# An antibody Fv against the helical face of a RidA protein

A glutamate stands out from one helix of the target, a RidA family protein from Alphaproteobacteria, and the starting antibody surrounds it with arginines and aromatic rings. The structures and binding effects described here are all computed, and only experiments could confirm them.

Target sequence: MIGKRIFSGHPNEEKVGYARAAVVDGWVFLSGTTGFDPDTKQYPPTVEAQCENAFRNLERALKEAGGSLADLVRVLIFCANESDFEKVAPIIRKHCYAARPTNTLVFAKMVAPHMLVEVEATAKLG

Starting Fv: VH: EVQLVESGGGLVQPGGSLRLSCAASGFDIDDAWIHWVRQAPGKGLEWVARIDAFFGFIRYADSVKGRFTISADTSKNTAYLQMNSLRAEDTAVYYCAKAMEGVSPLVFEVWGQGTLVTVSS VL: DIQMTQSPSSLSASVGDRVTITCRASQDLSYNGANLLAWYQQKPGKAPKLLIYWANRLQSGVPSRFSGSGSGTDFTLTISSLQPEDFATYYCQQTLSDTPTFGQGTKVEIK

The predicted pose of the binder on its target:
């Protein structure tokens, strides 16, 4: 096994066999991260609240790896609904502007219909 | 403290024009949705328009499309409502409002005090 | 547009009373496990103030005597023990569609 693995405790990590993040030679590869609220164990209803949570969940994993959102170099963003771009764009800017990572945003169906946004990220520790 | 202050209201003739200002303080309008909501005397609330100042996403109520233009000057931290071809039914107190970040672009968490527009001969 | 109808149009109440105000939407406001409805309070000559969002979530700084309930098309704002500062007009607002609409208002007056 190359590098170190970080786990968030989400049951699917064990069931499906994936990590929250992999740290390899100072690179951090983060799995697609949804708007799940770990405190309530639920998804909030709106794409804005989910997008905020997705970046908070990414930040939590990055802190465990020794980094922060300022270390982002690449994000890939999946949105379920075409009308939601204007709702998430300000939130993406807020969380990404310090690092200015490369960005791809596409519209796609998620694993479940209540999942409105998902963010995959790559960071480089410093 | 987060604040919104409207100005530019007044008396105007039907068919005339007026520009309203919404000056923001305590936050950067680049990071927010700004709305105009109006209230005719003795009546309820009617949403008019919204803008995301940084990205330029804009929506209008059908009652004002083609006559009103919402805009923002981020260097002055101010949003504007240009009102053209004014009608008597546009008479109202005009509020600007800030949406609740991270919740919805349509939930209004902060409101200004309003500015009165009267359209009368 | 989604029509919002409030009831009653006005009511008279005393300090300490339990007050309920209803709001009906012309369409189901449920979305992704929540109901996209907000409540506002407006005092004479003042701007509206946000009380509740997503039908039952209390805005920060709003007293706990305010609560919201309901689902689908039928919603209720409850004030458990009316205080002198609560005499105002209350508006519901749907936040589901891109064109937000408000109820006509319910005026709560001193008996």
């Amino acid at each position: 096994m190359i590098g170190k693995r970080i786990f968030s405790g989400h049951p699917n990590e064990e069931k499906v066999g994936y990590a929250r993040a992999a740290v390899v030679d100072g690179w951090v590869f983060l799995s697609g991260t949804t708007g799940f609220d770990p405190d309530t164990k639920q998804y909030p209803p709106t794409v804005e609240a989910q997008c905020e949570n997705a970046f908070r969940n990414l930040e939590r994993a990055l802190k465990e790896a020794g980094g922060s959102l300022a270390d982002l170099v690449r994000v890939l963003i999946f949105c379920a609904n075409e009308s939601d771009f204007e709702k998430v764009a300000p939130i993406i800017r807020k969380h990404c502007y310090a690092a200015r990572p490369t960005n791809t945003l596409v519209f796609a169906k998620m694993v479940a219909p209540h999942m409105l946004v998902e963010v995959e990220a790559t960071a480089k520790l410093g | 403290e987060v604040q919104l202050v409207e100005s530019g209201g007044g008396l105007v003739q039907p068919g005339g024009s007026l520009r309203l200002s919404c000056a923001a303080s305590g936050f950067d309008i680049d990071d927010a949705w700004i709305h105009w909501v109006r209230q005719a005397p003795g009546k309820g609330l009617e949403w008019v328009a919204r803008i995301d100042a940084f990205f330029g996403f804009i929506r209008y109520a059908d009652s004002v499309k083609g006559r009103f233009t919402i805009s923002a000057d981020t260097s002055k931290n101010t949003a504007y409502l240009q009102m053209n071809s004014l009608r008597a039914e546009d008479t109202a107190v005009y509020y600007c409002a800030k949406a609740m970040e991270g919740v919805s672009p349509l939930v209004f968490e902060v409101w200004g005090q309003g500015t009165l527009v009267t359209v009368s001969s | 547009d989604i029509q919002m109808t409030q009831s009653p149009s006005s009511l008279s109440a005393s300090v300490g009373d339990r007050v309920t105000i209803t709001c009906r939407a012309s369409q189901d406001l449920s979305y992704n496990g929540a109901n996209l409805l907000a409540w506002y309070q407006q005092k004479p000559g003042k701007a509206p103030k946000l009380l509740i969002y997503w039908a039952n979530r209390l805005q920060s700084g709003v007293p706990s005597r305010f609560s919201g309930s309901g689902s689908g098309t039928d919603f209720t704002l409850t004030i458990s023990s009316l205080q002198p500062e609560d005499f105002a007009t209350y508006y519901c607002q749907q936040t589901l569609s891109d064109t937000p609409t408000f109820g006509q208002g319910t005026k709560v007056e001193i008996k």

Numbering runs sequentially along each chain. Antibody residues are labelled heavy or light, and all others belong to the target.

That glutamate, Glu86, forms salt bridges with heavy Arg50 and heavy Arg59. CDR-H2 covers its helix from Phe85 to Arg93, CDR-H3 reaches between Lys87 and Glu48, and the light chain cups the loop around Pro45. Each step mutates the working design, the best one so far.

## The helix face and the Pro45 loop

The first step combines heavy Phe57→Asn/light Trp54→Phe. The heavy-chain ring rests on Phe85, Glu86 and Ala89, while the tryptophan covers Pro44, Pro45, Thr46 and Ala49. Basically, the pair pushes predicted binding far downward. No reliable pose emerges. Both mutations shrink a nonpolar surface, and either could be responsible.

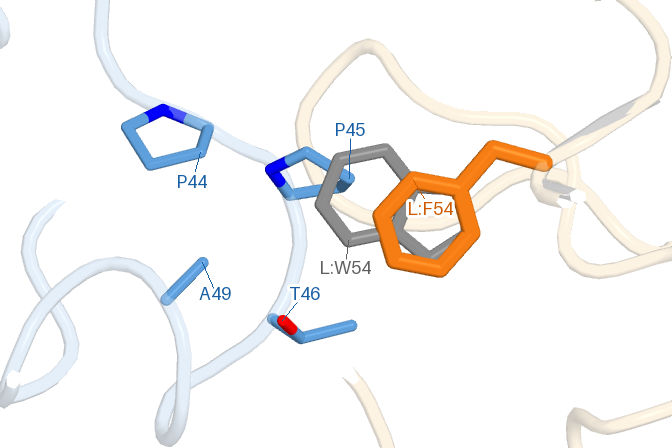
Light Trp54→Phe, overlaid on the earlier pose near Pro44, Pro45, Thr46 and Ala49, with the old side chain gray, the new one orange and the target blue. In every panel, a dashed line is a polar contact in that particular model; some don't hold up in repeat predictions, and the text doesn't count them.

Heavy Phe57→Val changes only the ring on Phe85, Glu86 and Ala89. Versus the working design, this variant is predicted to be much the weaker binder. Its placement is again uncertain. Valine is hydrophobic but short, so the patch probably needs the reach and flat face of a ring.

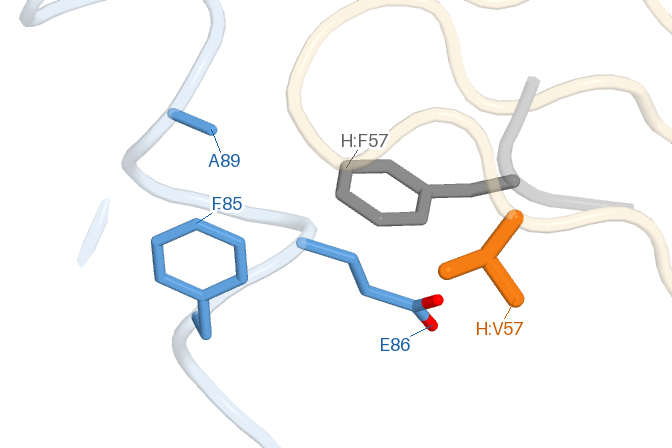
Heavy Phe57→Val, overlaid on the earlier pose beside Phe85, Glu86 and Ala89.

Heavy Trp33→Asn replaces the CDR-H1 indole lying against Glu86. Predicted binding strength seems lower than for the working design. The asparagine holds no lasting contact, presumably because it is too small to reach the glutamate.

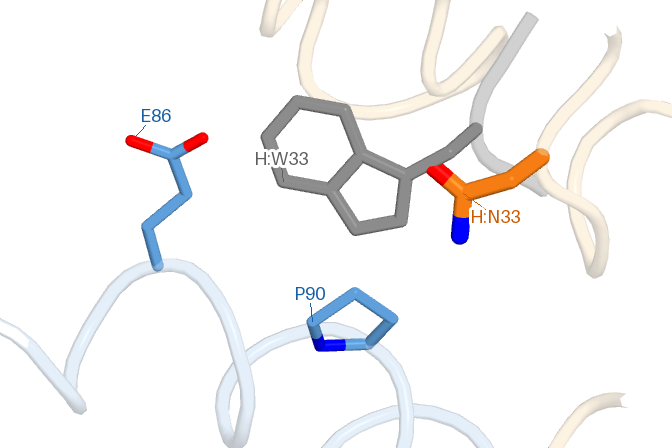
Heavy Trp33→Asn with Glu86 and Pro90.

Heavy Phe55→Pro alters the residue spanning Ala89, Pro90 and Arg93. The mutation sends modelled binding sharply down, leaving no dependable pose. Proline removes the ring and restricts the backbone, and either effect could unsettle CDR-H2.

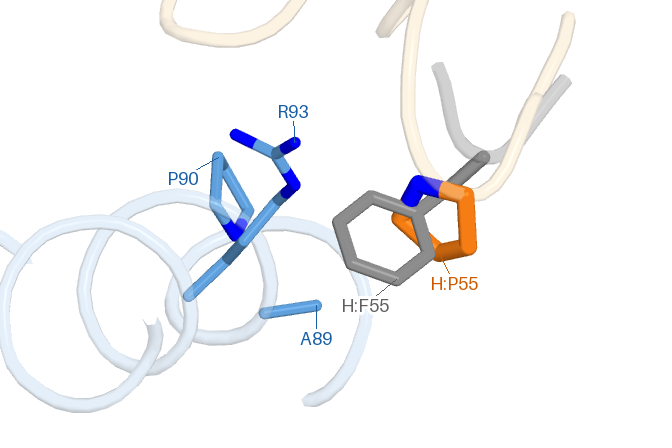
Heavy Phe55→Pro with Ala89, Pro90 and Arg93.

Light Ala34→Thr enlarges a CDR-L1 side chain that touches Pro45. Against the working design, it is expected to bind far more weakly. The complex cannot be placed with confidence, and the likeliest reading is that a branched side chain crowds this spot.

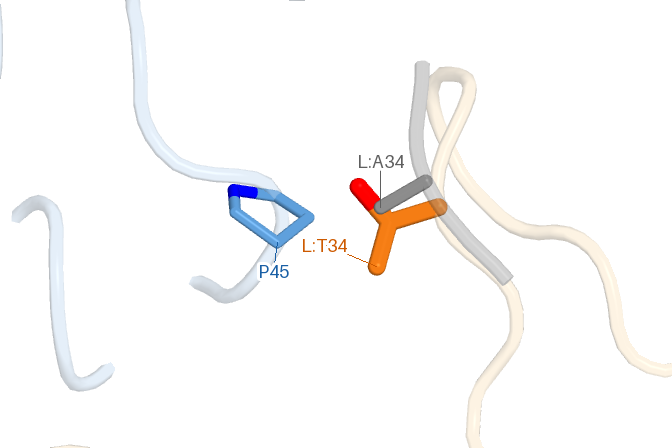
Light Ala34→Thr beside Pro45.

## CDR-H3 and the Arg93 edge

Heavy Ser104→Asp changes a CDR-H3 residue that only grazes Glu48. Computed binding strength comes out higher, and this becomes the working design. The aspartate lies against Thr46, while heavy Trp33 slips off Glu86. The added contact may explain the gain, although an acid so near Glu48 is hardly an obvious choice.

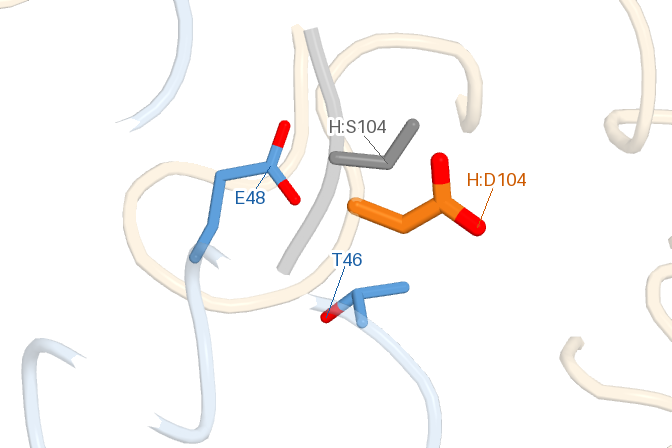
Heavy Ser104→Asp with Thr46 and Glu48.

Heavy Phe54→Met swaps the ring against Arg93 for a flexible chain. Basically, predicted binding stays where it is, so the working design keeps phenylalanine. Methionine also leans on Arg93, suggesting that this contact does not require an aromatic.

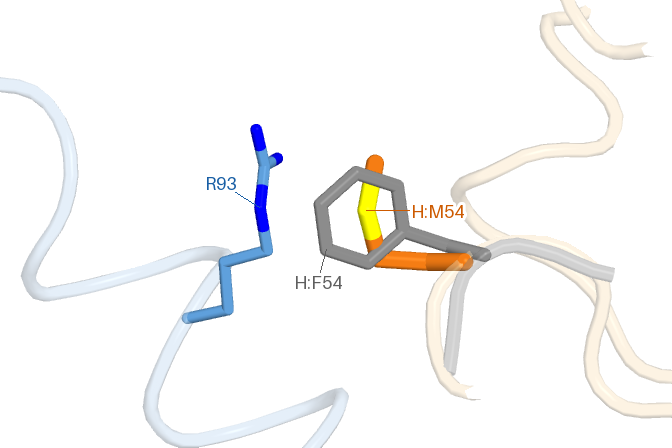
Heavy Phe54→Met against Arg93.

Next comes heavy Phe54→Tyr/heavy Pro105→Leu/light Asp98→Glu. The old residues respectively lie on Arg93, lie on Glu48 and brush Lys87. Versus the working design, the variant is predicted to be a much stronger binder, and all three mutations are carried forward.

The tyrosine stays on Arg93. Heavy Leu105 contacts Glu48 and Lys87 and makes a backbone hydrogen bond to Glu48, plausibly through the amide hydrogen that proline lacks. Light Glu98, longer than aspartate, reaches a salt bridge with Lys87, and heavy Trp33 returns to Glu86. These gains apparently outweigh the like charges now close together, light Glu98 by Glu86 and heavy Asp104 by Glu48, but no single mutation can be credited.

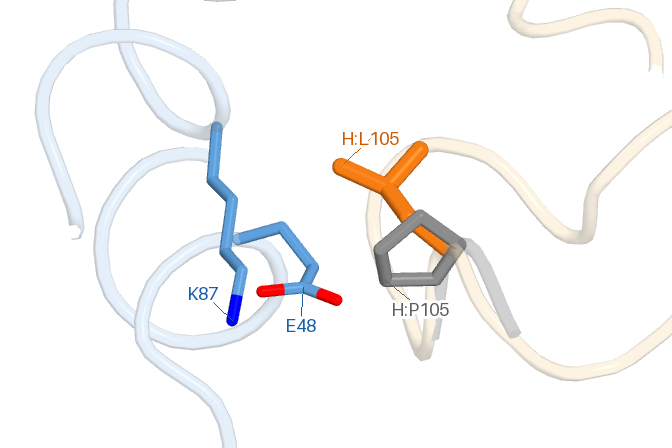
Heavy Pro105→Leu with Glu48 and Lys87.

Heavy Tyr54→Phe/heavy Asp104→Ser/heavy Leu105→Asp restores two starting residues, where the side chains have been touching Arg93 and Thr46, and puts an acid in place of the leucine between Glu48 and Lys87. Binding strength seems lower in the prediction, and the working design stands.

The phenylalanine still meets Arg93, but the serine gives up Thr46. Heavy Asp105 keeps the backbone hydrogen bond and pairs with Lys87, at the price of sitting near the negative Glu48. Heavy Glu101 gains a salt bridge to Lys94, while heavy Arg50 loses its own to Glu86. New ion pairs evidently do not guarantee a net gain, though the reversions may share the blame.

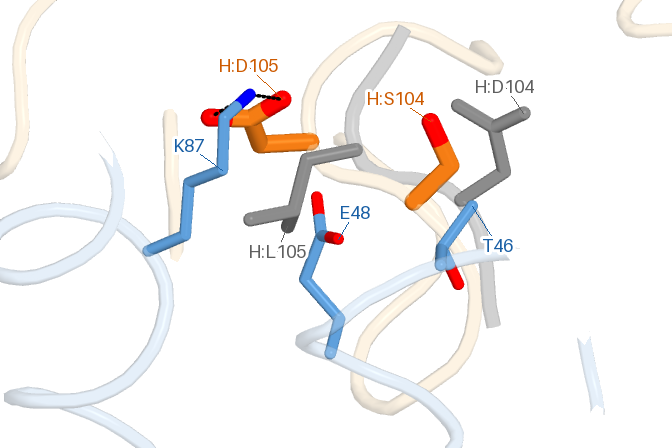
Heavy Leu105→Asp/heavy Asp104→Ser with Thr46, Glu48 and Lys87.

## Around Glu86 and along the CDR-H3 loop

Heavy Phe55→Thr/heavy Phe57→Leu replaces both rings covering the helix from Phe85 to Arg93. Together they push computed binding steeply downward. No trustworthy pose remains, which fits the idea that smaller side chains cannot cover this surface.

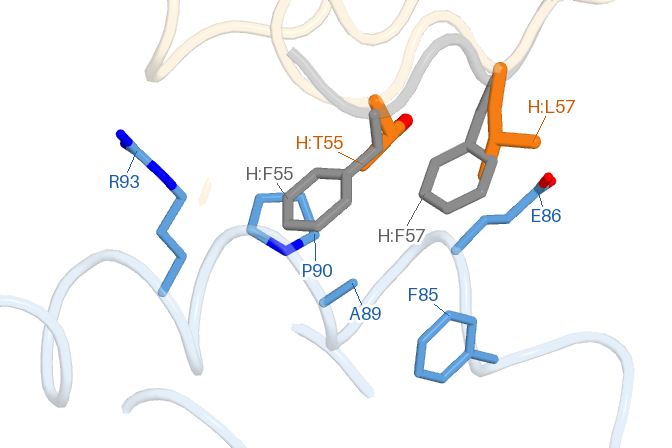
Heavy Phe55→Thr/heavy Phe57→Leu, overlaid on the earlier pose along Phe85, Glu86, Ala89, Pro90 and Arg93.

Heavy Phe57→His/heavy Val103→His changes the ring over Phe85, Glu86 and Ala89, along with a residue whose backbone hydrogen-bonds to Thr46. Beside the working design, this is expected to be a far weaker binder. Its position on the target is unresolved. Histidine may be too small and polar to stand in for phenylalanine, but the CDR-H3 mutation could also be at fault.

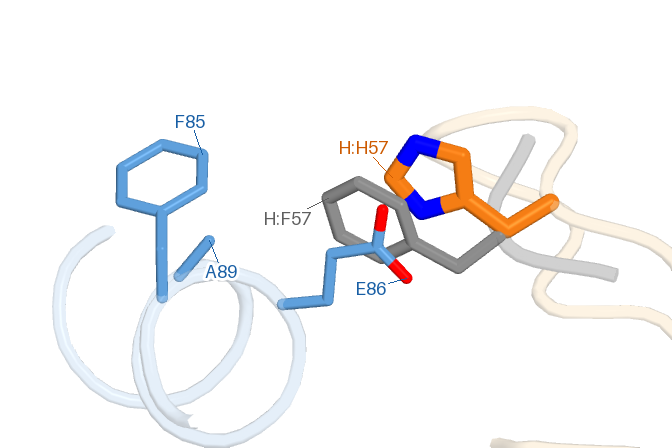
Heavy Phe57→His with Phe85, Glu86 and Ala89.

Heavy Val107→Ile lengthens a CDR-H3 residue with no stable target contact. Predicted binding strength seems about level, and valine stays. The isoleucine is likewise out of reach, so it probably has little to contribute.

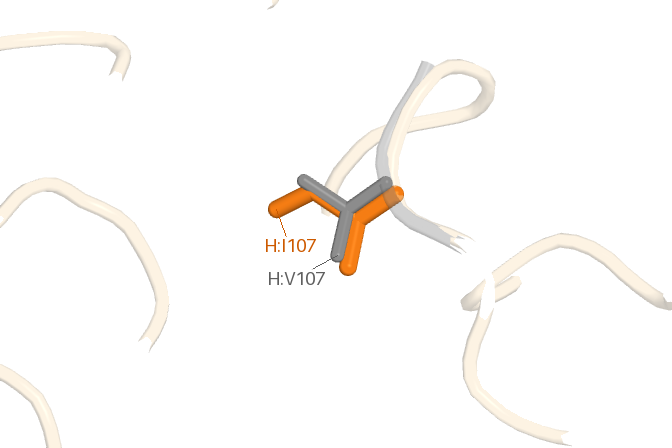
Heavy Val107→Ile, with no target residue near enough to draw.

Heavy Arg59→His/heavy Leu105→Trp/light Asn32→Ser spans the site. The arginine pairs with Glu86, the leucine sits between Glu48 and Lys87, and the asparagine hydrogen-bonds to the backbones of Pro45 and His114. Basically, the combination drives modelled binding far down.

The histidine offers Glu86 only a hydrogen bond. The tryptophan keeps Lys87 and the backbone bond to Glu48 but no longer nestles against that glutamate, and the serine merely touches Pro45. The salt bridges from heavy Arg50 and light Glu98 also disappear. This widespread loss of polar contacts is the likely cause, though it cannot be pinned on one mutation.

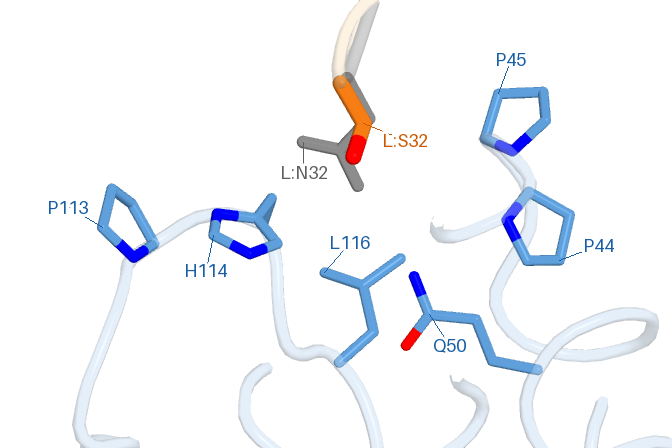
Light Asn32→Ser among Pro44, Pro45, Gln50, Pro113, His114 and Leu116.

## Beside Pro90 and Pro45

Heavy Asp52→Tyr/light Ala34→Gly changes an acid that skims Glu86 and Pro90 and the methyl group on Pro45. Versus the working design, the variant is predicted to be the stronger binder, and both mutations are kept.

The tyrosine settles on Pro90, a surface well suited to an aromatic ring, and the mutation removes a negative charge near Glu86. The glycine makes only glancing contact with Pro45, while light Asn32 gains Leu116 and loses its hydrogen bond to His114. The tyrosine offers the readier explanation, but neither mutation is tested alone.

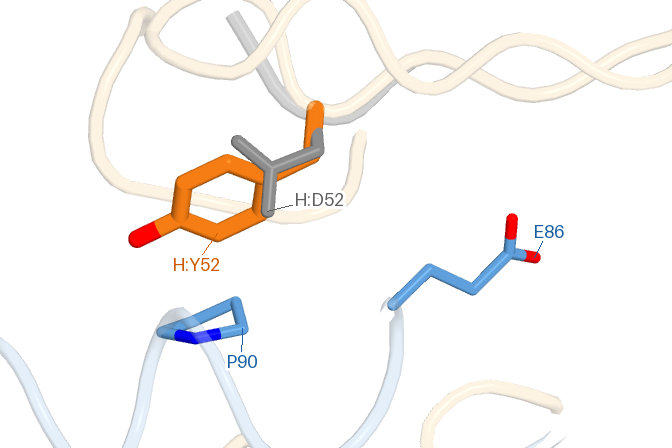
Heavy Asp52→Tyr with Glu86 and Pro90.

Heavy Phe55→Leu/light Leu36→Arg changes the ring across Ala89, Pro90 and Arg93 and a leucine on Pro45. Expected binding strength falls below that of the working design, and the pair is dropped. Heavy Leu55 keeps Ala89 and Pro90 but misses Arg93. Light Arg36 touches Pro45 and Thr46, and light Asn32 shifts its hydrogen bond from Pro45 to His114. The lost Arg93 contact may matter, as may a new charge against a proline.

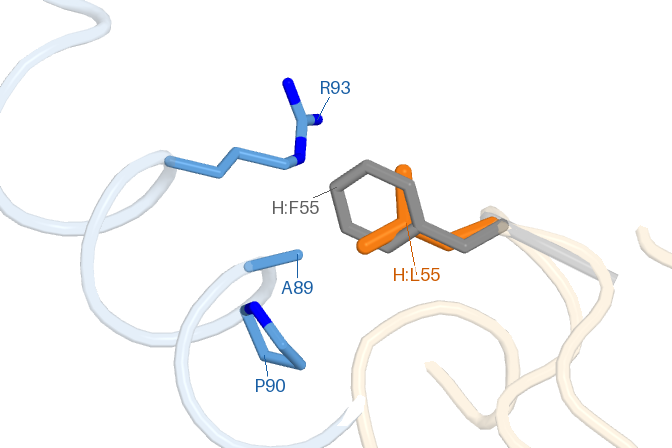
Heavy Phe55→Leu with Ala89, Pro90 and Arg93.

## The interface as a whole

The best design overall carries heavy Asp52→Tyr/Phe54→Tyr/Ser104→Asp/Pro105→Leu and light Ala34→Gly/Asp98→Glu. It is predicted to bind far better than the starting Fv, with a confidently modelled interface.

Final Fv: VH: EVQLVESGGGLVQPGGSLRLSCAASGFDIDDAWIHWVRQAPGKGLEWVARIYAYFGFIRYADSVKGRFTISADTSKNTAYLQMNSLRAEDTAVYYCAKAMEGVDLLVFEVWGQGTLVTVSS VL: DIQMTQSPSSLSASVGDRVTITCRASQDLSYNGGNLLAWYQQKPGKAPKLLIYWANRLQSGVPSRFSGSGSGTDFTLTISSLQPEDFATYYCQQTLSETPTFGQGTKVEIK

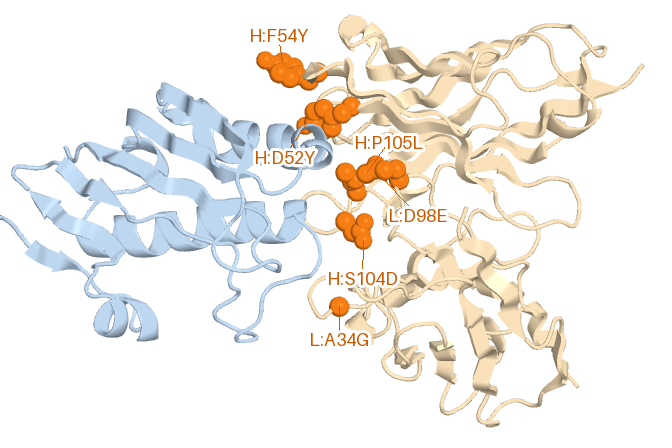
The final complex, with the target pale blue, the antibody pale orange and side chains that differ from the start as orange spheres.

The predictions favor an aromatic cover for the helix from Phe85 to Arg93: phenylalanine at heavy 55 and 57, tryptophan at heavy 33 and probably tyrosine at heavy 52. Heavy 54 is more forgiving, with methionine serving about as well as phenylalanine. The best models meet Glu86 with heavy Arg59 and Lys87 with light Glu98. In CDR-H3 they have aspartate at heavy 104 against Thr46, and leucine at heavy 105, whose backbone can bond to Glu48. Around Pro45 they retain light Tyr31, Asn32, Leu36 and Trp54, with alanine or glycine at light 34.

The predictions argue most clearly against shrinking the rings at heavy 33, 55 and 57 or adding bulk at light 34. More tentatively, they discourage trading nonpolar contacts for charged side chains at heavy 105 and light 36.